# Side-chain changes in an antibody Fv modelled against EthD

A phenylalanine on a loop marked one side of the site studied on EthD, an ethyl tert-butyl ether degradation protein from Sphingomonadaceae. The other side was a helix, where two glycines left the backbone open to approach.

The target sequence was: MPKYKLIALTTPQAGRDAEYHDWYNNNHLPELVNKFGMHGAQRYELVARLIGNDSNPYLAIYDIETDDPMALLGAIGKATAAGELTQSDAQDFGTCYTALFTEMGDRVVPAE

The starting antibody Fv was: VH: QVQLQQSGPRLVRPSQTLSLTCAISGDSISSDYYTWSWIRQSPSRGLEWLGRTFSGNDPWDDYAVSVKSRITVNPDTSRNQFTLQLNSVTPEDTALYYCARISIGIRNPPEAKDYWGQGTLVTVSS VL: QSALTQPASVSGSPGQSITISCTGTSSDPSWGGSYSWYQQHPDKAPKVLLYEVSKRPSGVSSRFSGSKSGNTASLTISGLQAEDQADYHCSSSNYWTAGVFGGGTKLTVL

In silico complex, binder last:
């Protein structure tokens, strides 16, 4: 099956960091992985900004294998509209970036 | 060329259901690239999104909180059209109603441009 | 109250550049997505000027440009012309969350 990464760069609302992390770690990440059959997910914290002007300090990467990525995105939308996912307003939705990417070419490994 | 053609009554009595139809030509409602929206406009509220349907492989609907108890958007793939039903209308629902095709940001859609119907002024009055 | 805040009116003289701001309430998940700008002349349907913050559909003048910084999207109209007098609406929508509109801005060309 084709492999995808769902990428989310996000920021907590000012003063609501603990609430945002609690929701993300205990509801959002596990709900997406378990309800939609994802292969896993990992959160990361920003260490350094190198090039660019994005301000999001937190990254989530979801591992996905599917023959129908649009059906997967539709299922997430359906569950959201039906109130089946735990929502939070502790995230800053003005600065977030969420997108689905697929593999291009072969994985590059160290030369022998 | 994509066109959205609206039809439906212009006068509806309070407590009745407002029903409007948007017929699509030049595109298929079953697209995986677009949502099909109903939007209204009044002097007091400006433009107000009401609801949308995604008629691709996994159909779903999404409605504004302010109307979600009263609204239904129904795709009809056999007629290549979608409808608005807004129940229990009051004079506050008097507005100019538009249907629209809205691109959802999918990589390389056939066309990224949004299209709007011509608008239908609906008056809710006894 | 709109989830996106625009100034009620702006004005400019022919040949000037003007900018219309659109600022969101960042705690609302229905906000935060692909920003679009629409021009609406009296008695006409809105017409898309910009989508995805800064992209122009074919047929839209390069005098219209867009940007976003933090919670604020901006529409800039350069070389202002009399025909630019209209209402301007911002919106934000994404794949999962239905769109929201700003309250609109009336542009007067002096």
């Amino acid at each position: 099956m084709p492999k995808y990464k769902l990428i989310a760069l996000t920021t907590p609302q000012a003063g609501r960091d603990a609430e945002y992390h609690d929701w993300y770690n205990n509801n959002h990440l596990p709900e997406l992985v378990n309800k939609f059959g994802m292969h896993g997910a990992q959160r990361y914290e920003l260490v350094a900004r190198l090039i660019g002007n994005d301000s999001n300090p937190y990254l989530a990467i979801y591992d996905i294998e599917t023959d129908d990525p649009m059906a997967l995105l539709g299922a997430i939308g359906k569950a959201t509209a039906a109130g089946e996912l735990t929502q939070s307003d502790a995230q800053d939705f003005g600065t977030c970036y969420t997108a689905l990417f697929t593999e291009m070419g072969d994985r590059v490994v160290p030369a022998e | 060329q994509v066109q959205l053609q609206q039809s439906g009554p212009r006068l509806v009595r309070p407590s009745q259901t407002l029903s409007l139809t948007c017929a699509i030509s030049g595109d298929s409602i079953s697209s995986d690239y677009y949502t099909w929206s109903w939007i209204r406009q009044s002097p007091s509220r400006g433009l107000e999104w009401l609801g949308r349907t995604f008629s691709g492989n996994d159909p779903w609907d999404d409605y504004a909180v302010s109307v979600k108890s009263r609204i239904t958007v129904n795709p009809d793939t056999s007629r290549n059209q979608f409808t608005l039903q807004l129940n229990s209308v009051t004079p506050e629902d008097t507005a100019l109603y538009y249907c629209a095709r809205i691109s959802i940001g999918i990589r390389n859609p056939p066309e990224a441009k949004d299209y709007w119907g011509q608008g239908t002024l609906v008056t809710v009055s006894s | 109250q709109s989830a996106l805040t625009q100034p009620a009116s702006v004005s400019g003289s022919p040949g000037q550049s003007i900018t219309i701001s659109c600022t969101g309430t960042s705690s609302d998940p229905s906000w935060g997505g692909s920003y679009s700008w629409y021009q609406q002349h009296p008695d006409k349907a809105p017409k898309v000027l910009l989508y995805e913050v800064s992209k122009r559909p074919s047929g839209v003048s390069s005098r219209f440009s867009g940007s976003k910084s933090g919670n604020t999207a901006s529409l800039t109209i350069s070389g202002l012309q009399a025909e630019d007098q209209a209402d301007y609406h911002c919106s934000s929508s994404n794949y999962w969350t239905a769109g929201v509109f700003g309250g609109g801005t009336k542009l007067t060309v002096l």

All structures were computed, and the effect of each change was inferred from a predicted interface rather than measured. Numbering runs sequentially along each chain.

At the outset, CDR-H2, CDR-H3 and CDR-L3 met the target helix from Met70 to Lys78, while CDR-L1 met target Gln13, Phe93 and Gly94.

## Light-chain Trp96→Val

Trp96, in CDR-L3, rested against target Leu73, Ile76 and Gly77. Introduced into this binder, valine was a setback for predicted binding. It only grazed those residues and Thr80, probably being too short to cover the helix. The start remained the working design.

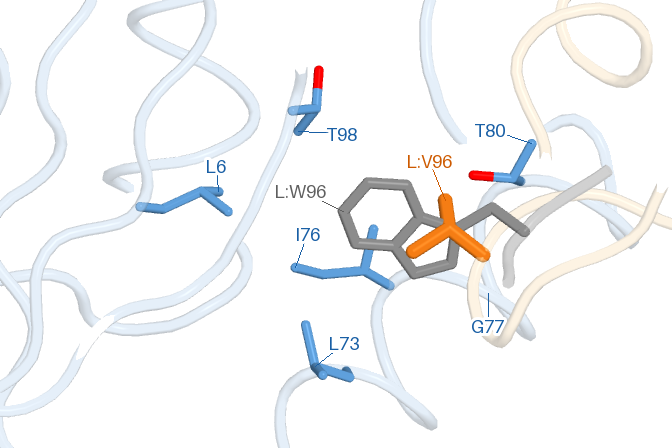
Light-chain Trp96→Val near target Leu73, Ile76 and Gly77, with the old side chain gray, the new one orange and target residues blue. Throughout, dashed lines are the polar contacts of just the one model drawn; some don't hold up in repeat predictions, and the text doesn't count them.

## Heavy-chain Pro59→Glu + Trp60→His + light-chain Trp96→Ala

In CDR-H2, the Pro59 backbone hydrogen-bonded to target Lys78, and Trp60 covered target Gly74, Gly77 and Lys78. Trp96 lay on the same helix. In simulations, this mutant was predicted to bind far less favorably than the working design. It could not be placed reliably; losing two large rings was a plausible cause, but no change was isolated.

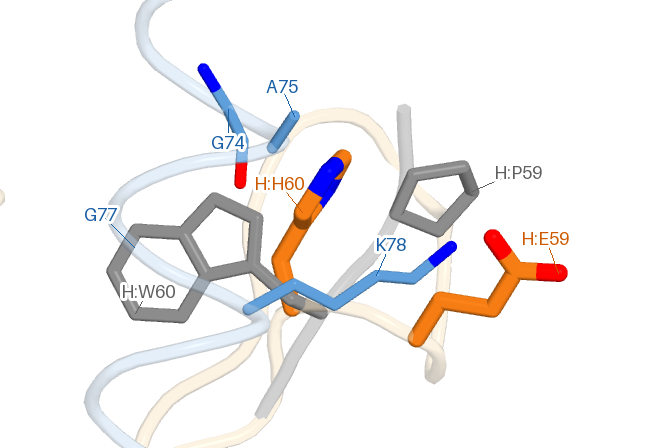
Heavy-chain Pro59→Glu + Trp60→His, overlaid on the earlier pose near target Gly74, Gly77 and Lys78.

## Light-chain Tyr95→Asp

Tyr95, in CDR-L3, contacted target Met70, Leu73 and Gly74 and hydrogen-bonded to the Gly74 backbone. With aspartate in place, predicted binding was far weaker than for the working design. No dependable pose emerged. A short, charged side chain presumably suited this nonpolar patch poorly.

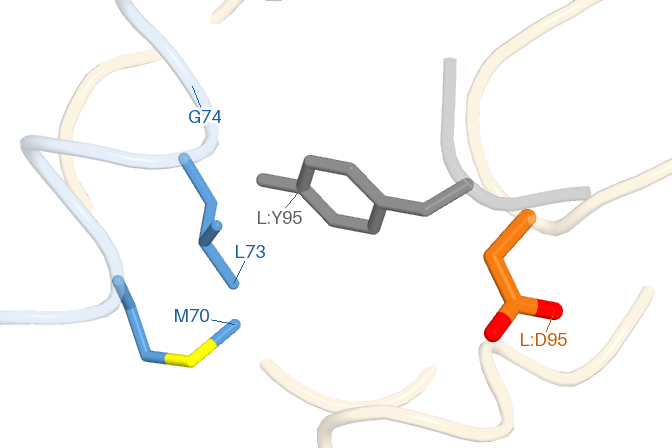
Light-chain Tyr95→Asp, overlaid on the earlier pose near target Met70, Leu73 and Gly74.

## Light-chain Ser27→Thr

Ser27, in CDR-L1, brushed target Gln13, Asp89, Gln91 and Phe93. Threonine was a neutral change for predicted binding and was not kept. Larger by a methyl group, it settled against Gln13, apparently to little benefit.

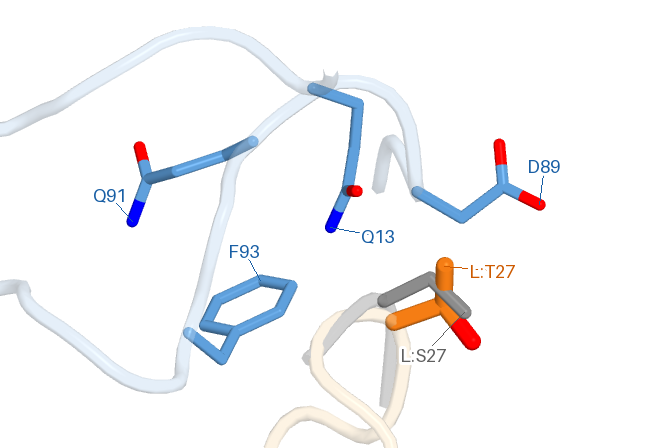
Light-chain Ser27→Thr beside target Gln13, Asp89, Gln91 and Phe93.

## Light-chain Tyr95→Ser

Serine retained a hydroxyl but removed the ring that lay on target Met70, Leu73 and Gly74. In simulations, the mutant was computed to bind far less favorably than the working design, and its placement was uncertain. Since serine is uncharged, the lost ring and reach probably explained much of the aspartate result too.

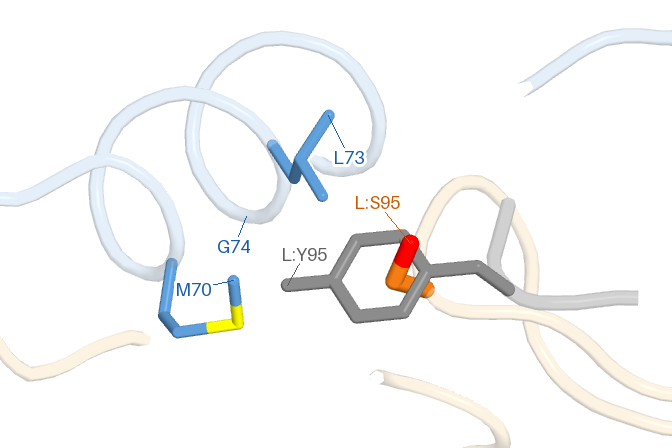
Light-chain Tyr95→Ser beside target Met70, Leu73 and Gly74.

## Heavy-chain Asp58→Leu

Asp58, in CDR-H2, leaned on target Ala71. With leucine in place, predicted binding was about the same as for the working design, which was retained. Leucine met target Met70 instead, perhaps trading one modest contact for another.

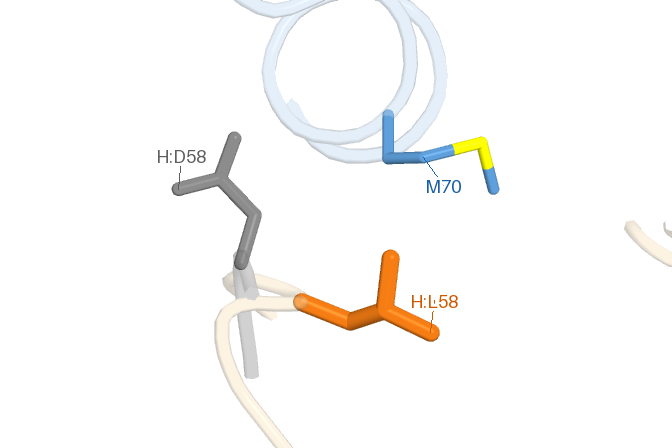
Heavy-chain Asp58→Leu near target Met70, with the old binder overlaid on the new pose.

## Heavy-chain Asp58→Phe + light-chain Gly32→Val + Trp96→Ile

Asp58 touched target Ala71, Gly32 of CDR-L1 skimmed target Phe93, and Trp96 covered target Leu73, Ile76 and Gly77. Together, the changes were a setback for predicted binding. The pose was too uncertain to interpret, although losing the ring at position 96 may again have contributed.

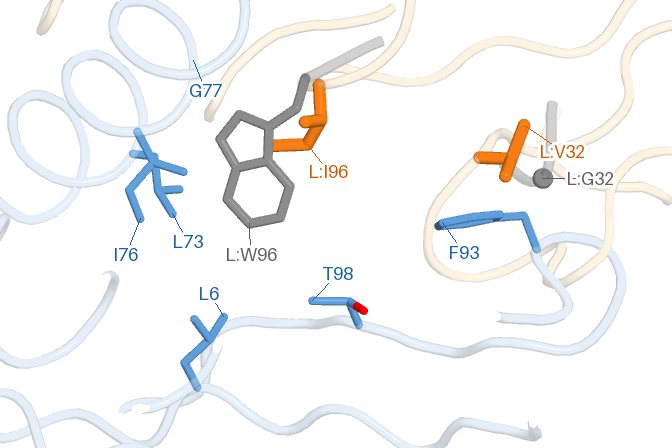
Light-chain Gly32→Val + Trp96→Ile, overlaid on the earlier pose near target Leu73, Ile76, Gly77 and Phe93.

## Heavy-chain Asp58→Gly

Glycine removed the side chain that met target Ala71. In simulations, this mutant was predicted to bind about as favorably as the working design and was set aside. Gly58 made no lasting contact, while heavy-chain Pro59 gained one with target Gly74. The aspartate seemed dispensable.

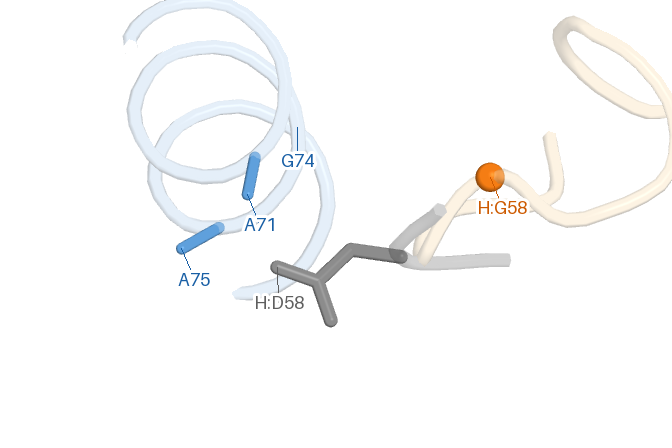
Heavy-chain Asp58→Gly beside target Ala71, Gly74 and Ala75.

## Heavy-chain Pro59→Asn

Pro59 held target Lys78 through a backbone hydrogen bond. With asparagine in place, predicted binding was stronger, and this mutant became the working design. Asn59 only brushed Lys78, so the contacts did not explain the gain. Releasing proline's backbone constraint may have let CDR-H2 settle better.

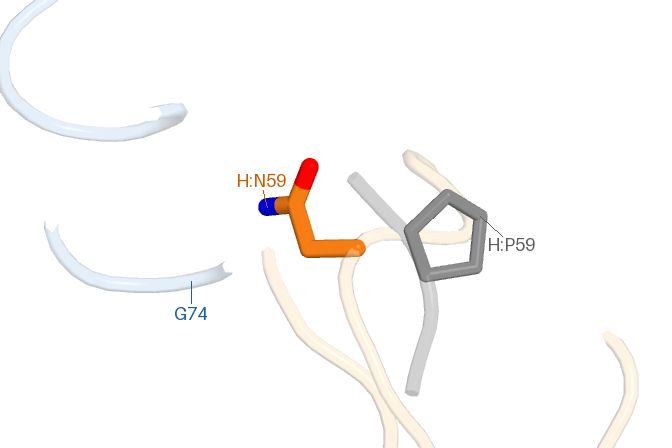
Heavy-chain Pro59→Asn beside target Gly74.

## Heavy-chain Asp32→Leu + light-chain Pro29→Trp + Gly32→Leu

Asp32, in CDR-H1, had no stable target contact. In CDR-L1, Pro29 lay against target Phe93, which Gly32 grazed. Introduced together, the changes were a setback for predicted binding.

Heavy-chain Leu32 skimmed target Met70, both new light-chain residues met Phe93, and light-chain Leu32 also reached target Gly94. The pose shifted, giving CDR-L3 new contacts but costing light-chain Ser26 its hydrogen bonds to target Gln13 and Phe93. Added bulk may have pushed CDR-L1 out of position.

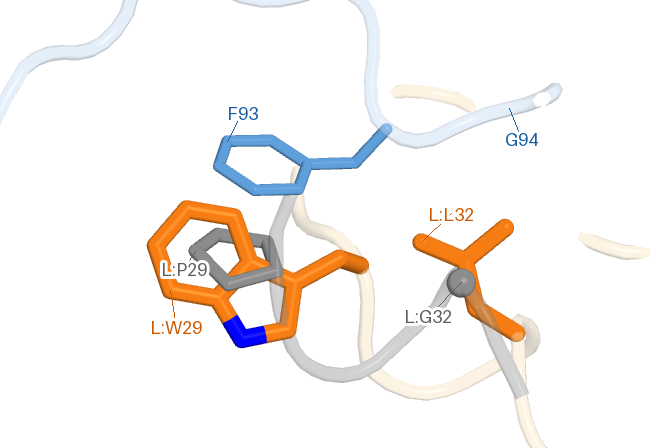
Light-chain Pro29→Trp + Gly32→Leu beside target Phe93 and Gly94.

## Heavy-chain Asn57→Ser + Asp58→Gly + light-chain Trp31→Val

In the working design, neither Asn57 nor Asp58 of CDR-H2 touched the target steadily, while Trp31 of CDR-L1 covered target Phe93 and Gly94. In simulations, the mutant was predicted to bind more favorably, and all three changes were carried forward.

Ser57 met target Met70, Gly58 lightly touched the helix, and Val31 kept the Phe93 contact. Smaller residues may have eased the fit. Gly58 alone had been neutral in an earlier background, but the credit could not be assigned to any one change.

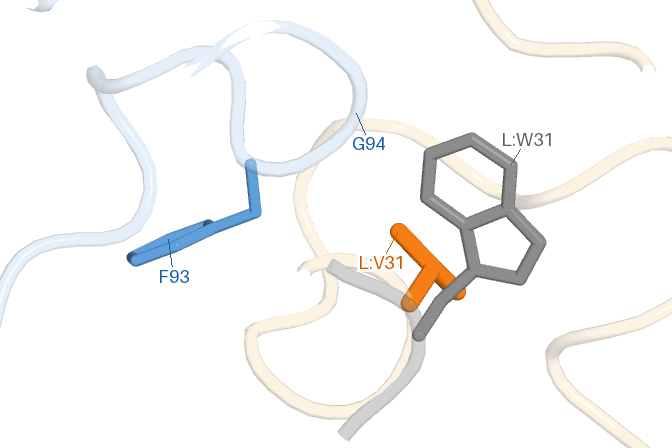
Light-chain Trp31→Val beside target Phe93 and Gly94.

## Heavy-chain Trp60→Gly + light-chain Pro29→Met + Val31→Trp

Trp60 spanned target Gly74, Gly77 and Lys78, while Pro29 and Val31 both met target Phe93. With these changes in place, predicted binding was far weaker than for the working design.

Gly60 scarcely reached Lys78, Met29 contacted target Thr80 and Phe93, and Trp31 only grazed Phe93. CDR-L3 gained contacts, but heavy-chain Lys68 lost a hydrogen bond to the target Ala81 backbone. Uncovering the helix glycines was a likely cost, though it was not tested alone.

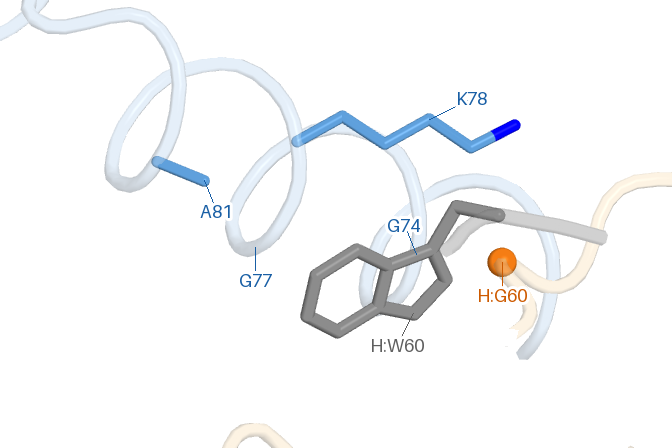
Heavy-chain Trp60→Gly beside target Gly74, Gly77, Lys78 and Ala81.

## Light-chain Trp96→Phe

Trp96 still rested on target Leu73, Ile76 and Gly77. Introduced into this binder, phenylalanine was an improvement for predicted binding and joined the working design.

Phe96 kept the Ile76 and Gly77 contacts, while heavy-chain Asp32 and Trp60 gained contacts with target Met70 and Ala81, respectively. The smaller ring may have preserved a flat face that valine lacked while letting the heavy chain approach more closely.

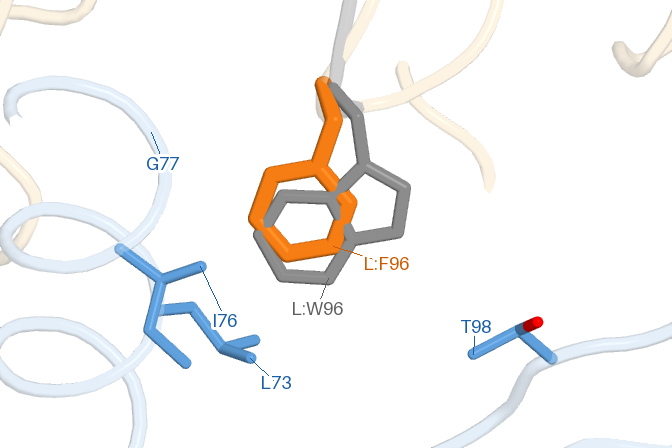
Light-chain Trp96→Phe beside target Leu73, Ile76, Gly77 and Thr98.

## Heavy-chain Asp61→Tyr + light-chain Pro29→Arg + Tyr95→Phe

Asp61 of CDR-H2 brushed target Ala81, and Pro29 met target Phe93. Tyr95 lay on target Leu73 and Gly74, hydrogen-bonding to the latter's backbone. In simulations, the mutant was predicted to bind less favorably than the working design.

Tyr61 grazed target Lys78, Arg29 stayed on Phe93, and Phe95 covered the helix without the hydrogen bond. Heavy-chain Asp32 lost target Met70, and heavy-chain Trp60 lost target Lys78 and Ala81. The missing hydroxyl may have mattered, but so may either accompanying change.

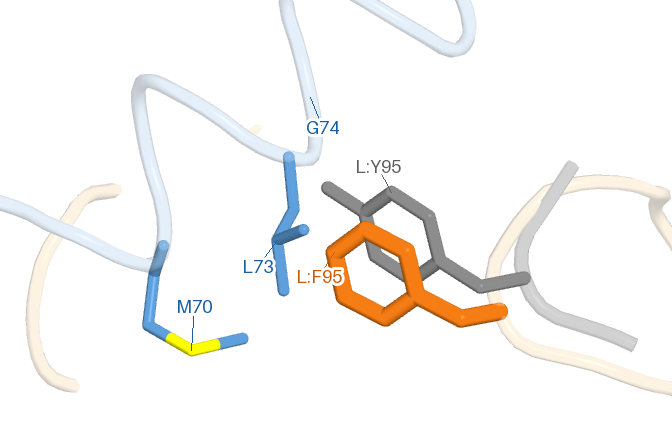
Light-chain Tyr95→Phe beside target Met70, Leu73 and Gly74.

## Light-chain Ser34→Asn

Ser34, in CDR-L1, made no persistent target contact. With asparagine in place, predicted binding was about the same as for the working design. Asn34 made none either, probably lying too far away to matter, and was not kept.

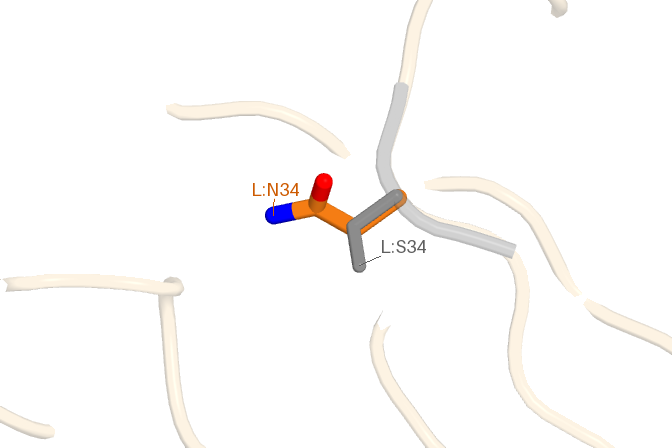
Light-chain Ser34→Asn, with no target residue close enough to draw.

## The resulting design

The best design overall carried heavy-chain Asn57→Ser + Asp58→Gly + Pro59→Asn and light-chain Trp31→Val + Trp96→Phe. Its predicted binding was far better than that of the start, and its interface was modelled with confidence.

Its sequence was: VH: QVQLQQSGPRLVRPSQTLSLTCAISGDSISSDYYTWSWIRQSPSRGLEWLGRTFSGSGNWDDYAVSVKSRITVNPDTSRNQFTLQLNSVTPEDTALYYCARISIGIRNPPEAKDYWGQGTLVTVSS VL: QSALTQPASVSGSPGQSITISCTGTSSDPSVGGSYSWYQQHPDKAPKVLLYEVSKRPSGVSSRFSGSKSGNTASLTISGLQAEDQADYHCSSSNYFTAGVFGGGTKLTVL

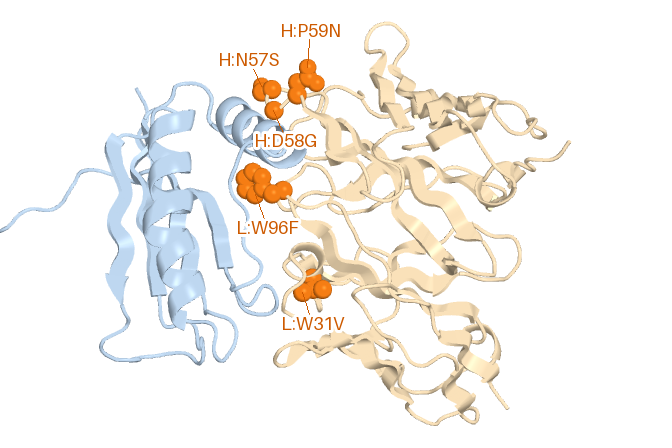
The final complex, with the target pale blue, the binder pale orange and side chains that differ from the start as orange spheres.

## What the predictions favored against EthD

The predictions favored aromatic rings against the target helix around Gly74 and Gly77: tryptophan at heavy-chain 60, tyrosine with its hydrogen bond at light-chain 95, and phenylalanine rather than tryptophan at light-chain 96. Heavy-chain Asp32 and Ile106 supported these by contacting target Met70.

At target Phe93, the preferred design used compact, nonpolar light-chain Pro29 and Val31, with light-chain Ser26 hydrogen-bonding to target Gln13 and the Phe93 backbone. Framework Lys68 of each chain also bonded to target backbone, the heavy-chain one at Ala81 and the light-chain one at Gly94. Asparagine was preferred to proline at heavy-chain 59, while heavy-chain 58 and light-chain 27 and 34 tolerated the single changes tried.

The clearest thing to avoid was a small side chain at light-chain 95 or 96. Combined mutants also argued, less directly, against shrinking heavy-chain Trp60 or crowding target Phe93 with bulky residues.